Engineer: The target is a DUF2867 domain-containing protein from Pseudomonas, possibly one domain of a longer chain. The binder is a nanobody, numbered here sequentially along the chain.
Target: MPQVIEVPVPHDCSLLDRFQSVYFCDAYQTSLSKPNLSVQDAYEAVFAHPPGWAKGLMKVRGLLASVLGLKHVEDALLAQDQGMKYQVGQRAGLFSIQSIEPNELVVGDDDKHLNFKISIYKSSANGVQVLTLSTAVEVHNGVGKLYMLVVTPFHRLIARSMLQKAADSGRL
Starting nanobody: EVQLVESGGGLVQAGGSLRLSCVASGIGASLDVAAWYRQPPGNERDWVATINGGRTFYADSVKGRFTVSRDNAKNTLYLQMNSLEPEDTATYYCWDLRRKIWGQGTLVTVSS

This is the structural model for those sequences.
């Protein structure tokens, strides 16, 4: 029923402000059946309940990241089964919280190889409340480029599917 | 400080074509993620097209007629406008999504 569509990164979200250059970005959007849902609850709805196949891909990605010296996300899957504390500087499952605003939650990490951020952004489109999941990445070196080459197709699949599952399950 | 300068606007008959350009200049200038907006006379600024990461997006009213593209070596964003209609009359603005800055605009007038 709610359909996930690929959209441009929202005009007025703060995601892209966080970068000196943008190597990759995408955004996926769906309508909210719960227009009063907080951005923290929306984040949990999307990221705490990934499809089982996505969990496997996240483990493979985590193993590749470990081999390449990138930040691990292995423990993030365990956090999905527990309540999350939402404070800037704390980890919310897969990612560290970078900012919290009433209509936007930004998470992500910056390491020696790449800087990535994800925005959960609530807005209105044609009178309908929508949720937009946006990702942006800046690479710092060739190792970061190699990692992005490998993971980009998986990222597109995972991001779209996680948002779609959350919408289909009525959690949004 | 980065500045955006649009050009290529003008008067054109319905059914005609124009190509708009937006050049980013200044220290560190780049148009990694950028968009075109337009403001019809007496109306609000409307989204037209966006390019990010090689993906392009269009408003329904311009799909199939307009094409957005980018030349990274020249820090230039393009908007090819075909099959123009009088309703396309507007001031067209370039928008840098990362820096949150507008260009000064270029006027397009489509006559019947």
What does the site look like?

Analyst: It combines strand residues E6, V7 and Y23 to D26, the loops around P8 to H11 and Q20 to V22, and helix residues L16, D17 and R156. So it offers greasy patches, two acids, a base and some backbone to bond with. In the starting design, CDR1 reaches V22, CDR2 covers E6 to P8 and C25, and CDR3 lies over H11 to Q20. All the binding effects discussed here come from a structure prediction model, as do the structures; none is a laboratory measurement, and whether any design really binds is unknown.

Engineer: Start with CDR2. What does R55Q do?

Analyst: Binder R55 forms a salt bridge with target E6, though it also sits near the like-charged R156. The variant ranks worse, so R55 stays. Q55 makes only slight contact with F24, C25 and R156, and some packing by V33, Y37 and F57 disappears. Probably the loss of positive charge opposite E6 matters more than relief from R156.

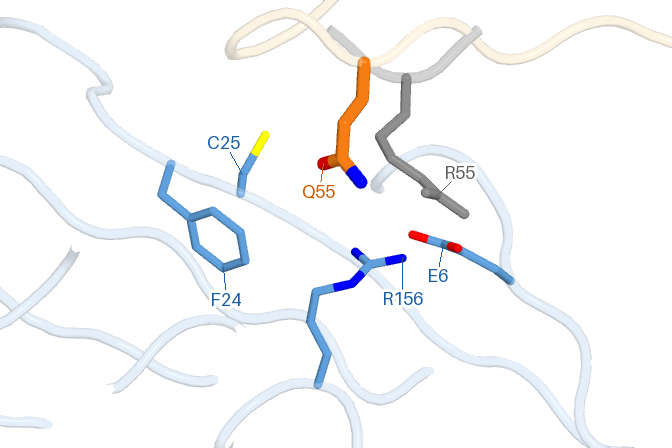
R55Q with the old side chain in gray, the new one in orange and target residues E6, F24, C25 and R156 in blue. Here and below, any dashes link polar atoms that lie close in one sampled model; a bond that most other predictions lack is treated as absent in the text.

Engineer: In CDR1, what about D32A?

Analyst: The D32 side chain hydrogen-bonds to the backbone of target V22. Predicted binding is weaker with the change, and the best design so far is still the starting one. A32 keeps only a faint contact with V22. A likely reason is that alanine has no polar group to replace the lost bond.

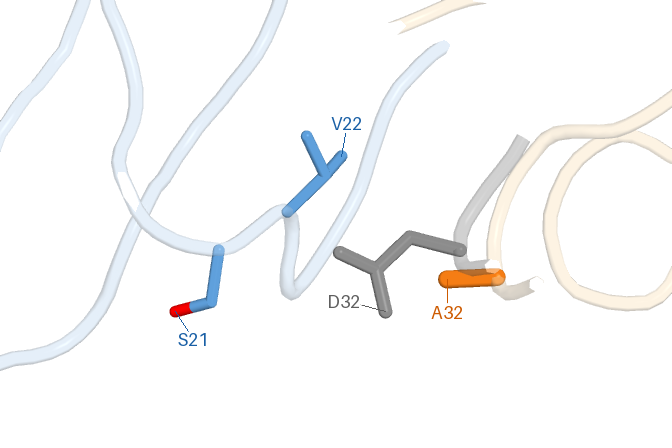
D32A, drawn with target residues S21 and V22.

Engineer: And D32G, at the same position?

Analyst: The same bond to V22 is at stake. Here predicted binding is much weaker, and D32 is kept. G32 has no lasting contact with the target, and the disturbance spreads: V33 loses V22, N52 loses its packing on C25, and W95 loses its hydrogen bond to H11. Glycine, like alanine, cannot supply the polar side chain; its added flexibility may explain the larger drop.

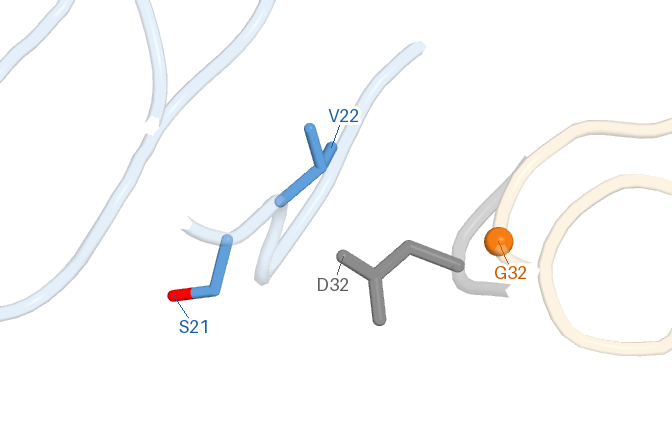
D32G, drawn with target residues S21 and V22.

Engineer: Now CDR3. W95 is large and aromatic; what follows from W95K?

Analyst: W95 packs on target H11 and hydrogen-bonds to it. Predicted binding is stronger without it, and W95K is carried forward. K95 itself has no steady contact. Instead the whole pose shifts: R98 now bonds to V22 through its backbone, and to the backbone of V22 and Y23 through its side chain. D32 loses its bond to V22, and V33 its packing on L16 and V22. The gain may come from the new R98 bonds, but the contacts don't prove it.

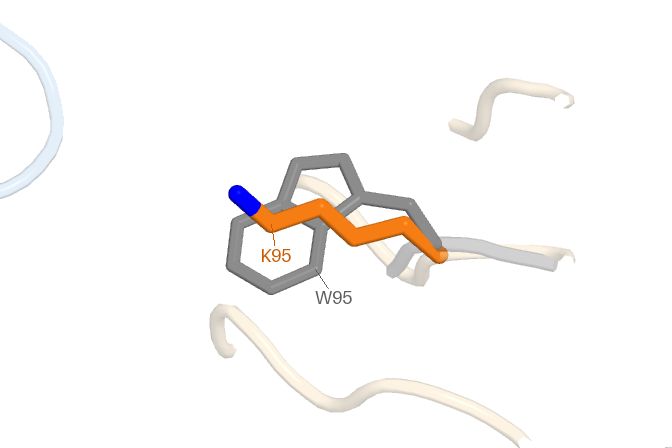
W95K, with the old binder laid onto the new pose and no target residue close enough to be drawn.

Engineer: Then R98 looks worth testing. What about R98G?

Analyst: That removes the side chain that bonds to the backbone of V22 and Y23. The variant ranks far worse, and R98 remains. G98 only brushes F19 to V22, and the backbone bond to V22 goes too. New contacts from V33 and R55 to C25 don't compensate. The simplest inference is that this position needs a long polar side chain.

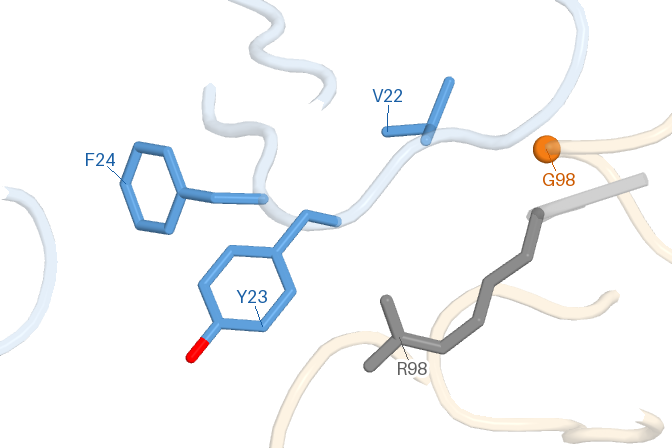
R98G, drawn with target residues V22, Y23 and F24.

Engineer: Back in CDR2, how does N52V fare?

Analyst: The N52 side chain hydrogen-bonds to the backbone of target C25. With valine, predicted binding is sharply reduced, so N52 stays. The model finds no reliable placement for the variant, so its contacts can't be read. Valine's lack of a polar group is a plausible cause.

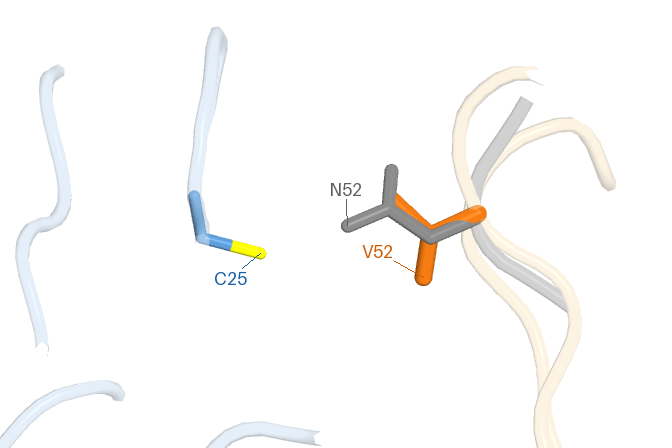
N52V, laid onto the earlier design's pose, with target residue C25.

Engineer: N52T keeps some polarity. Does that change the picture?

Analyst: The bond to C25 is again the one in question. Predicted binding is again far weaker, and the change is dropped. T52 packs on C25 but doesn't bond to its backbone. The pose shifts, D32 and V33 regain contacts with V22, and R98 loses both its bonds to V22. Threonine is polar but shorter than asparagine, so it may not replace the lost bond.

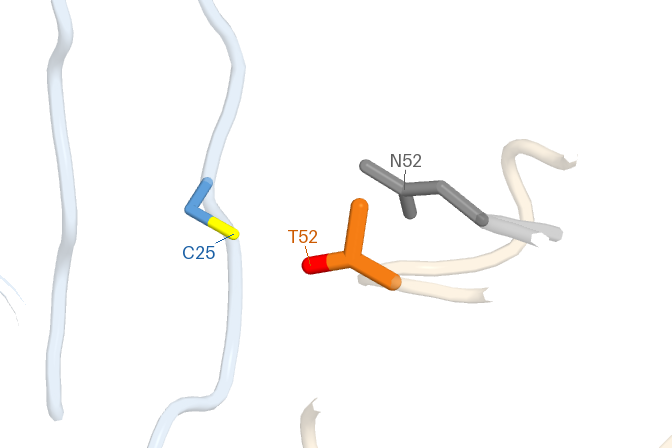
N52T, drawn with target residue C25.

Engineer: On to K100R in CDR3, which keeps the positive charge.

Analyst: In the best design so far, K100 packs on target D17 and bonds to the backbone of F19. The variant ranks better and becomes the new best. R100 keeps the F19 bond, adds one to the backbone of L16, packs on L16 and D17, and forms a salt bridge with D17. Arginine's larger, more versatile polar group probably helps.

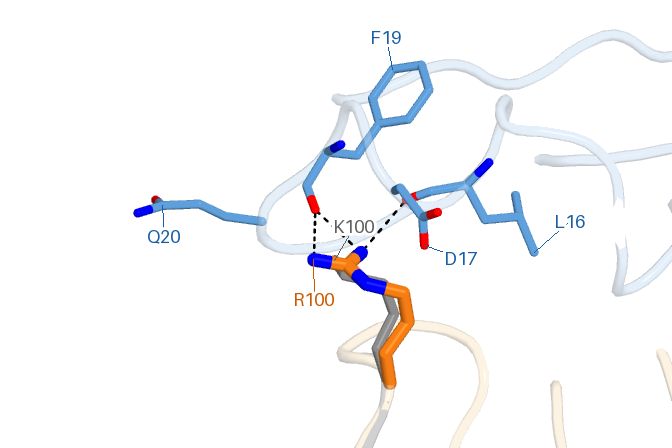
K100R, drawn with target residues L16, D17, F19 and Q20.

Engineer: L97I swaps one greasy side chain for another of equal size. What happens?

Analyst: L97 has only light contact with target L16 and V22 at this stage. Even so, predicted binding is reduced, and L97 is retained. I97 touches the same two residues just as lightly, so the contacts don't explain the result. The different branching may suit the loop less well, but that is a guess.

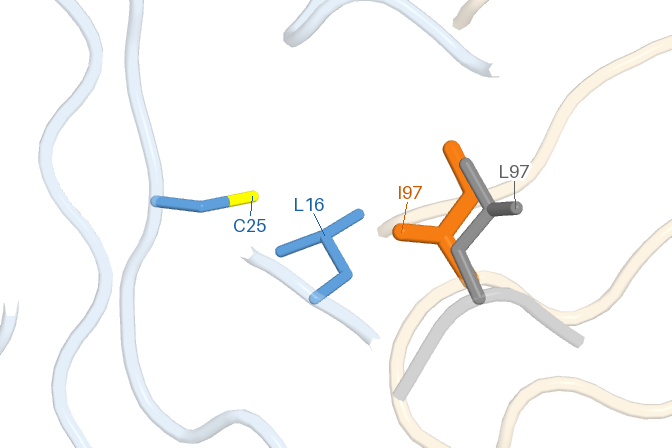
L97I, drawn with target residues L16 and C25.

Engineer: What if position 100 becomes greasy, with R100L?

Analyst: R100 holds D17 by a salt bridge and bonds to the backbone of L16 and F19. Losing all that comes with a large drop in predicted binding, so R100 stays. L100 packs on F19 and V22 instead, and W47 gains packing on H11. Leucine's inability to make polar contacts beside D17 is the likely problem.

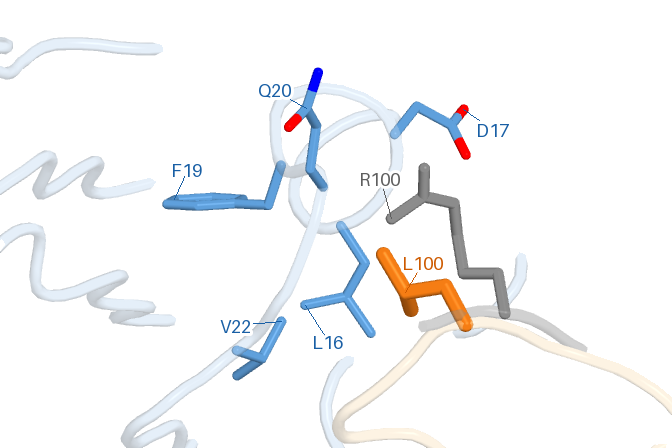
R100L, drawn with target residues L16, D17, F19, Q20 and V22.

Engineer: Try size at position 52, then: N52W.

Analyst: N52 still bonds to the backbone of C25. This variant ranks far worse, and the change is not kept. As with valine, no trustworthy pose emerges, so there are no new contacts to interpret. Tryptophan is much bulkier and may not fit where asparagine does.

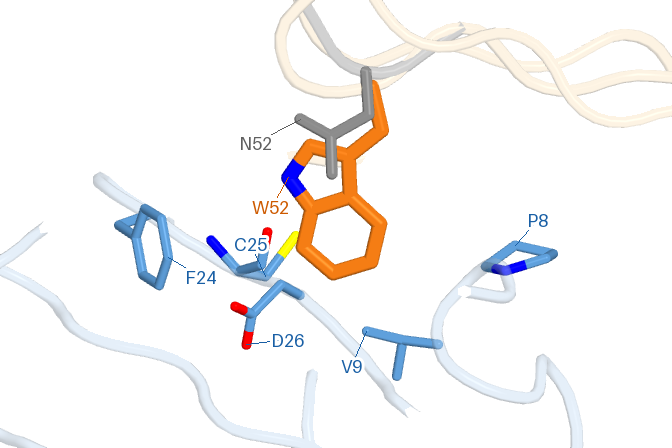
N52W, laid onto the earlier design's pose, with target residues P8, V9, F24, C25 and D26.

Engineer: And an aromatic at 55, with R55F?

Analyst: R55 packs on E6 and forms a salt bridge with it, still close to R156. Predicted binding falls a long way, and R55 is kept. The model can't place this variant dependably either. Like glutamine, phenylalanine has no positive charge to offer E6, which is the likeliest shared fault.

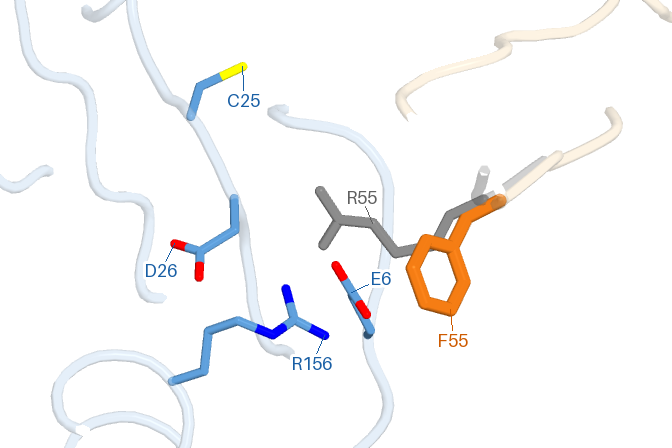
R55F, laid onto the earlier design's pose, with target residues E6, C25, D26 and R156.

Engineer: F57 is already aromatic. What does F57L do?

Analyst: F57 packs on target E6, V7 and P8. The outcome is much weaker predicted binding, so F57 remains. L57 holds only E6. The pose shifts, V33 and R98 pick up some packing, and R98 loses its bonds to V22. Leucine is smaller and not aromatic, so it probably covers this patch less well.

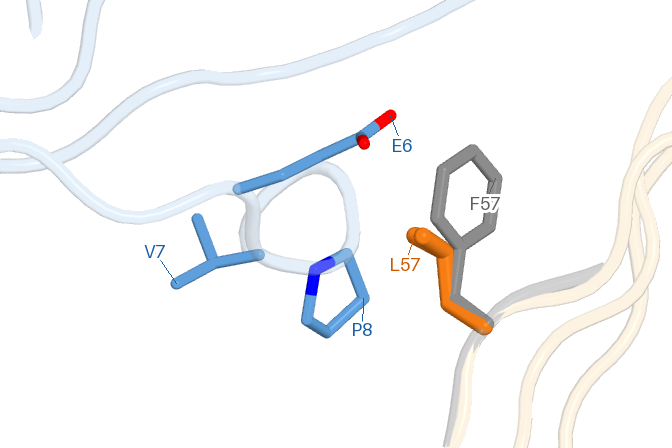
F57L, with the old binder laid onto the new pose and target residues E6, V7 and P8.

Engineer: Nearby, T50Y puts in an aromatic where there was none.

Analyst: T50 packs only on target P8. Predicted binding is improved, and T50Y joins W95K and K100R in the best design so far. Y50 packs on V7 and P8. The pose shifts so that W47 reaches V7 and L97 reaches P8, while F57 gives up both and keeps E6. A broad aromatic ring likely suits this greasy patch better than small threonine.

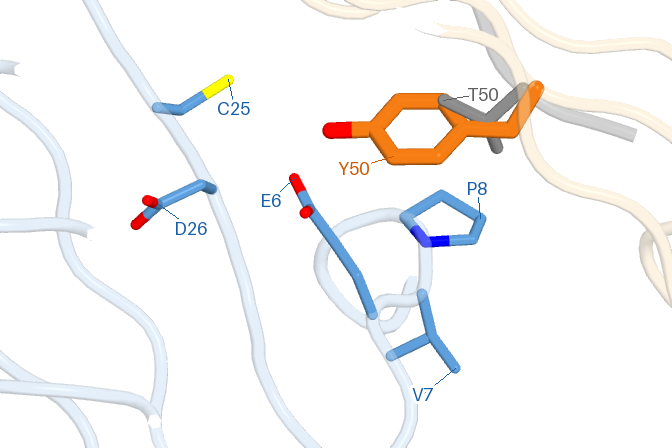
T50Y, with the old binder laid onto the new pose and target residues E6, V7, P8, C25 and D26.

Engineer: Does S30N in CDR1 matter?

Analyst: S30 has no steady contact with the target. Predicted binding is essentially unchanged, and S30 is kept. N30 makes no steady contact either, which fits a position outside the working interface.

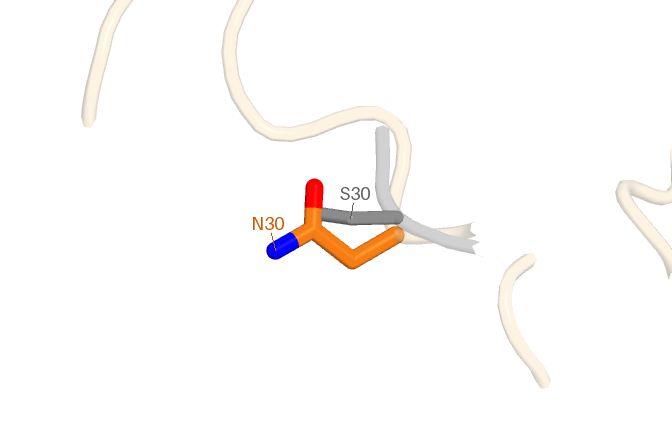
S30N, with no target residue close enough to be drawn.

Engineer: With Y50 in place, what about a larger aromatic at 57, F57W?

Analyst: F57 now packs on E6 alone. The variant ranks far worse, and F57 stays. Yet W57 looks busier: it packs on E6, V7 and P8 and bonds to the backbone of E6. In the shifted pose, W47 and Y50 lose V7, and R55 loses its packing on R156. Tryptophan's bulk may displace those neighbors, so more contacts at one position needn't mean a better interface.

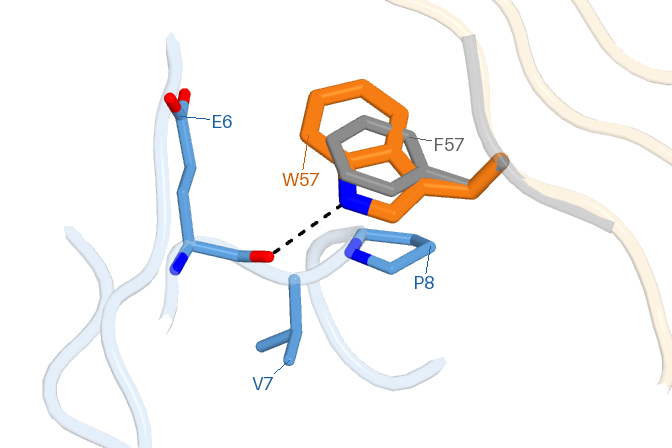
F57W, with the old binder laid onto the new pose and target residues E6, V7 and P8.

Engineer: Position 100 again: R100N gives up the charge but stays polar.

Analyst: R100 has its salt bridge with D17 and its backbone bonds to L16 and F19. Predicted binding is stronger with asparagine, and R100N is carried forward. N100 packs on L16 and hydrogen-bonds to D17. L97 gains packing on V9 and L16, and R98 regains its backbone bond to V22. A small polar side chain may satisfy D17 while letting the loop sit closer.

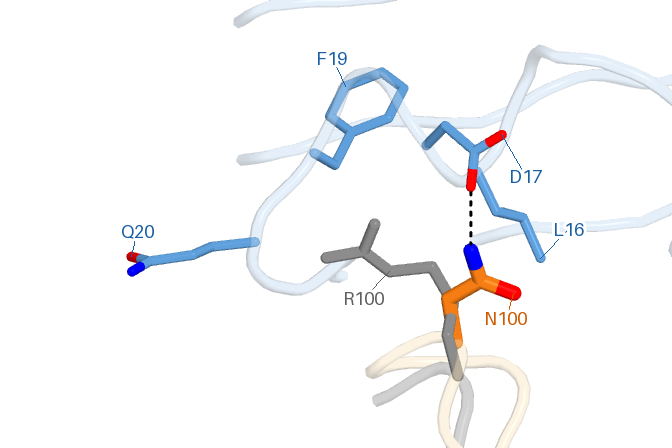
R100N, drawn with target residues L16, D17, F19 and Q20.

Engineer: Finally for position 98, is lysine a fair substitute, as R98K?

Analyst: R98 bonds to V22 through its backbone and to the backbone of V22 and Y23 through its side chain. The variant ranks about level with the best design so far, so R98 is kept. K98 preserves the backbone bond and the side-chain bond to Y23, losing only the side-chain bond to V22. Both residues are long and positively charged, which probably explains the tolerance.

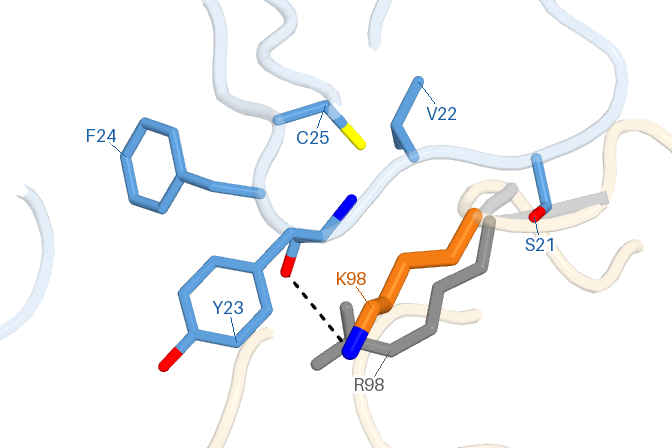
R98K, drawn with target residues S21, V22, Y23, F24 and C25.

Engineer: Which design stands at the end?

Analyst: The one carrying T50Y, W95K and K100N, the last reached through arginine. Its predicted binding is far stronger than the starting design's, and its modelled interface is confident.
Final design: EVQLVESGGGLVQAGGSLRLSCVASGIGASLDVAAWYRQPPGNERDWVAYINGGRTFYADSVKGRFTVSRDNAKNTLYLQMNSLEPEDTATYYCKDLRRNIWGQGTLVTVSS

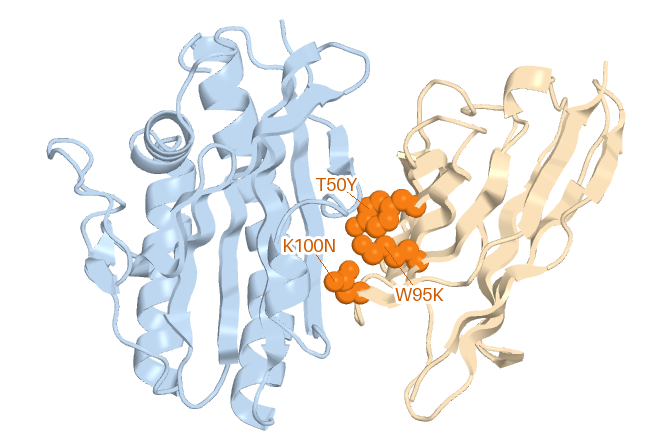
The whole final complex, with the target in pale blue, the binder in pale orange and the side chains that differ from the start as orange spheres.

Engineer: So what does this target want from a binder?

Analyst: The predictions favor a polar frame around a greasy center. At 52, keep asparagine for the backbone of C25; valine, threonine and tryptophan all fare far worse. At 55, keep a positive charge facing E6, despite R156 nearby. At 98, use a long, positively charged side chain for the V22 and Y23 backbone; arginine and lysine serve about equally, glycine does not.

Over V7 and P8, they favor an aromatic at 50, with phenylalanine at 57 beside E6, since both leucine and tryptophan do badly there. Leucine at 97 is preferred to isoleucine, for reasons the contacts leave open.

Near D17, position 100 should be polar. Arginine improves on lysine, and asparagine on arginine once Y50 is present, so charge isn't essential; greasy leucine is the choice to avoid. At 95, lysine beats tryptophan, perhaps through the shifted pose rather than any contact of its own. D32 helps in the starting pose, but its bond to V22 is absent from the final one, so its value there is untested.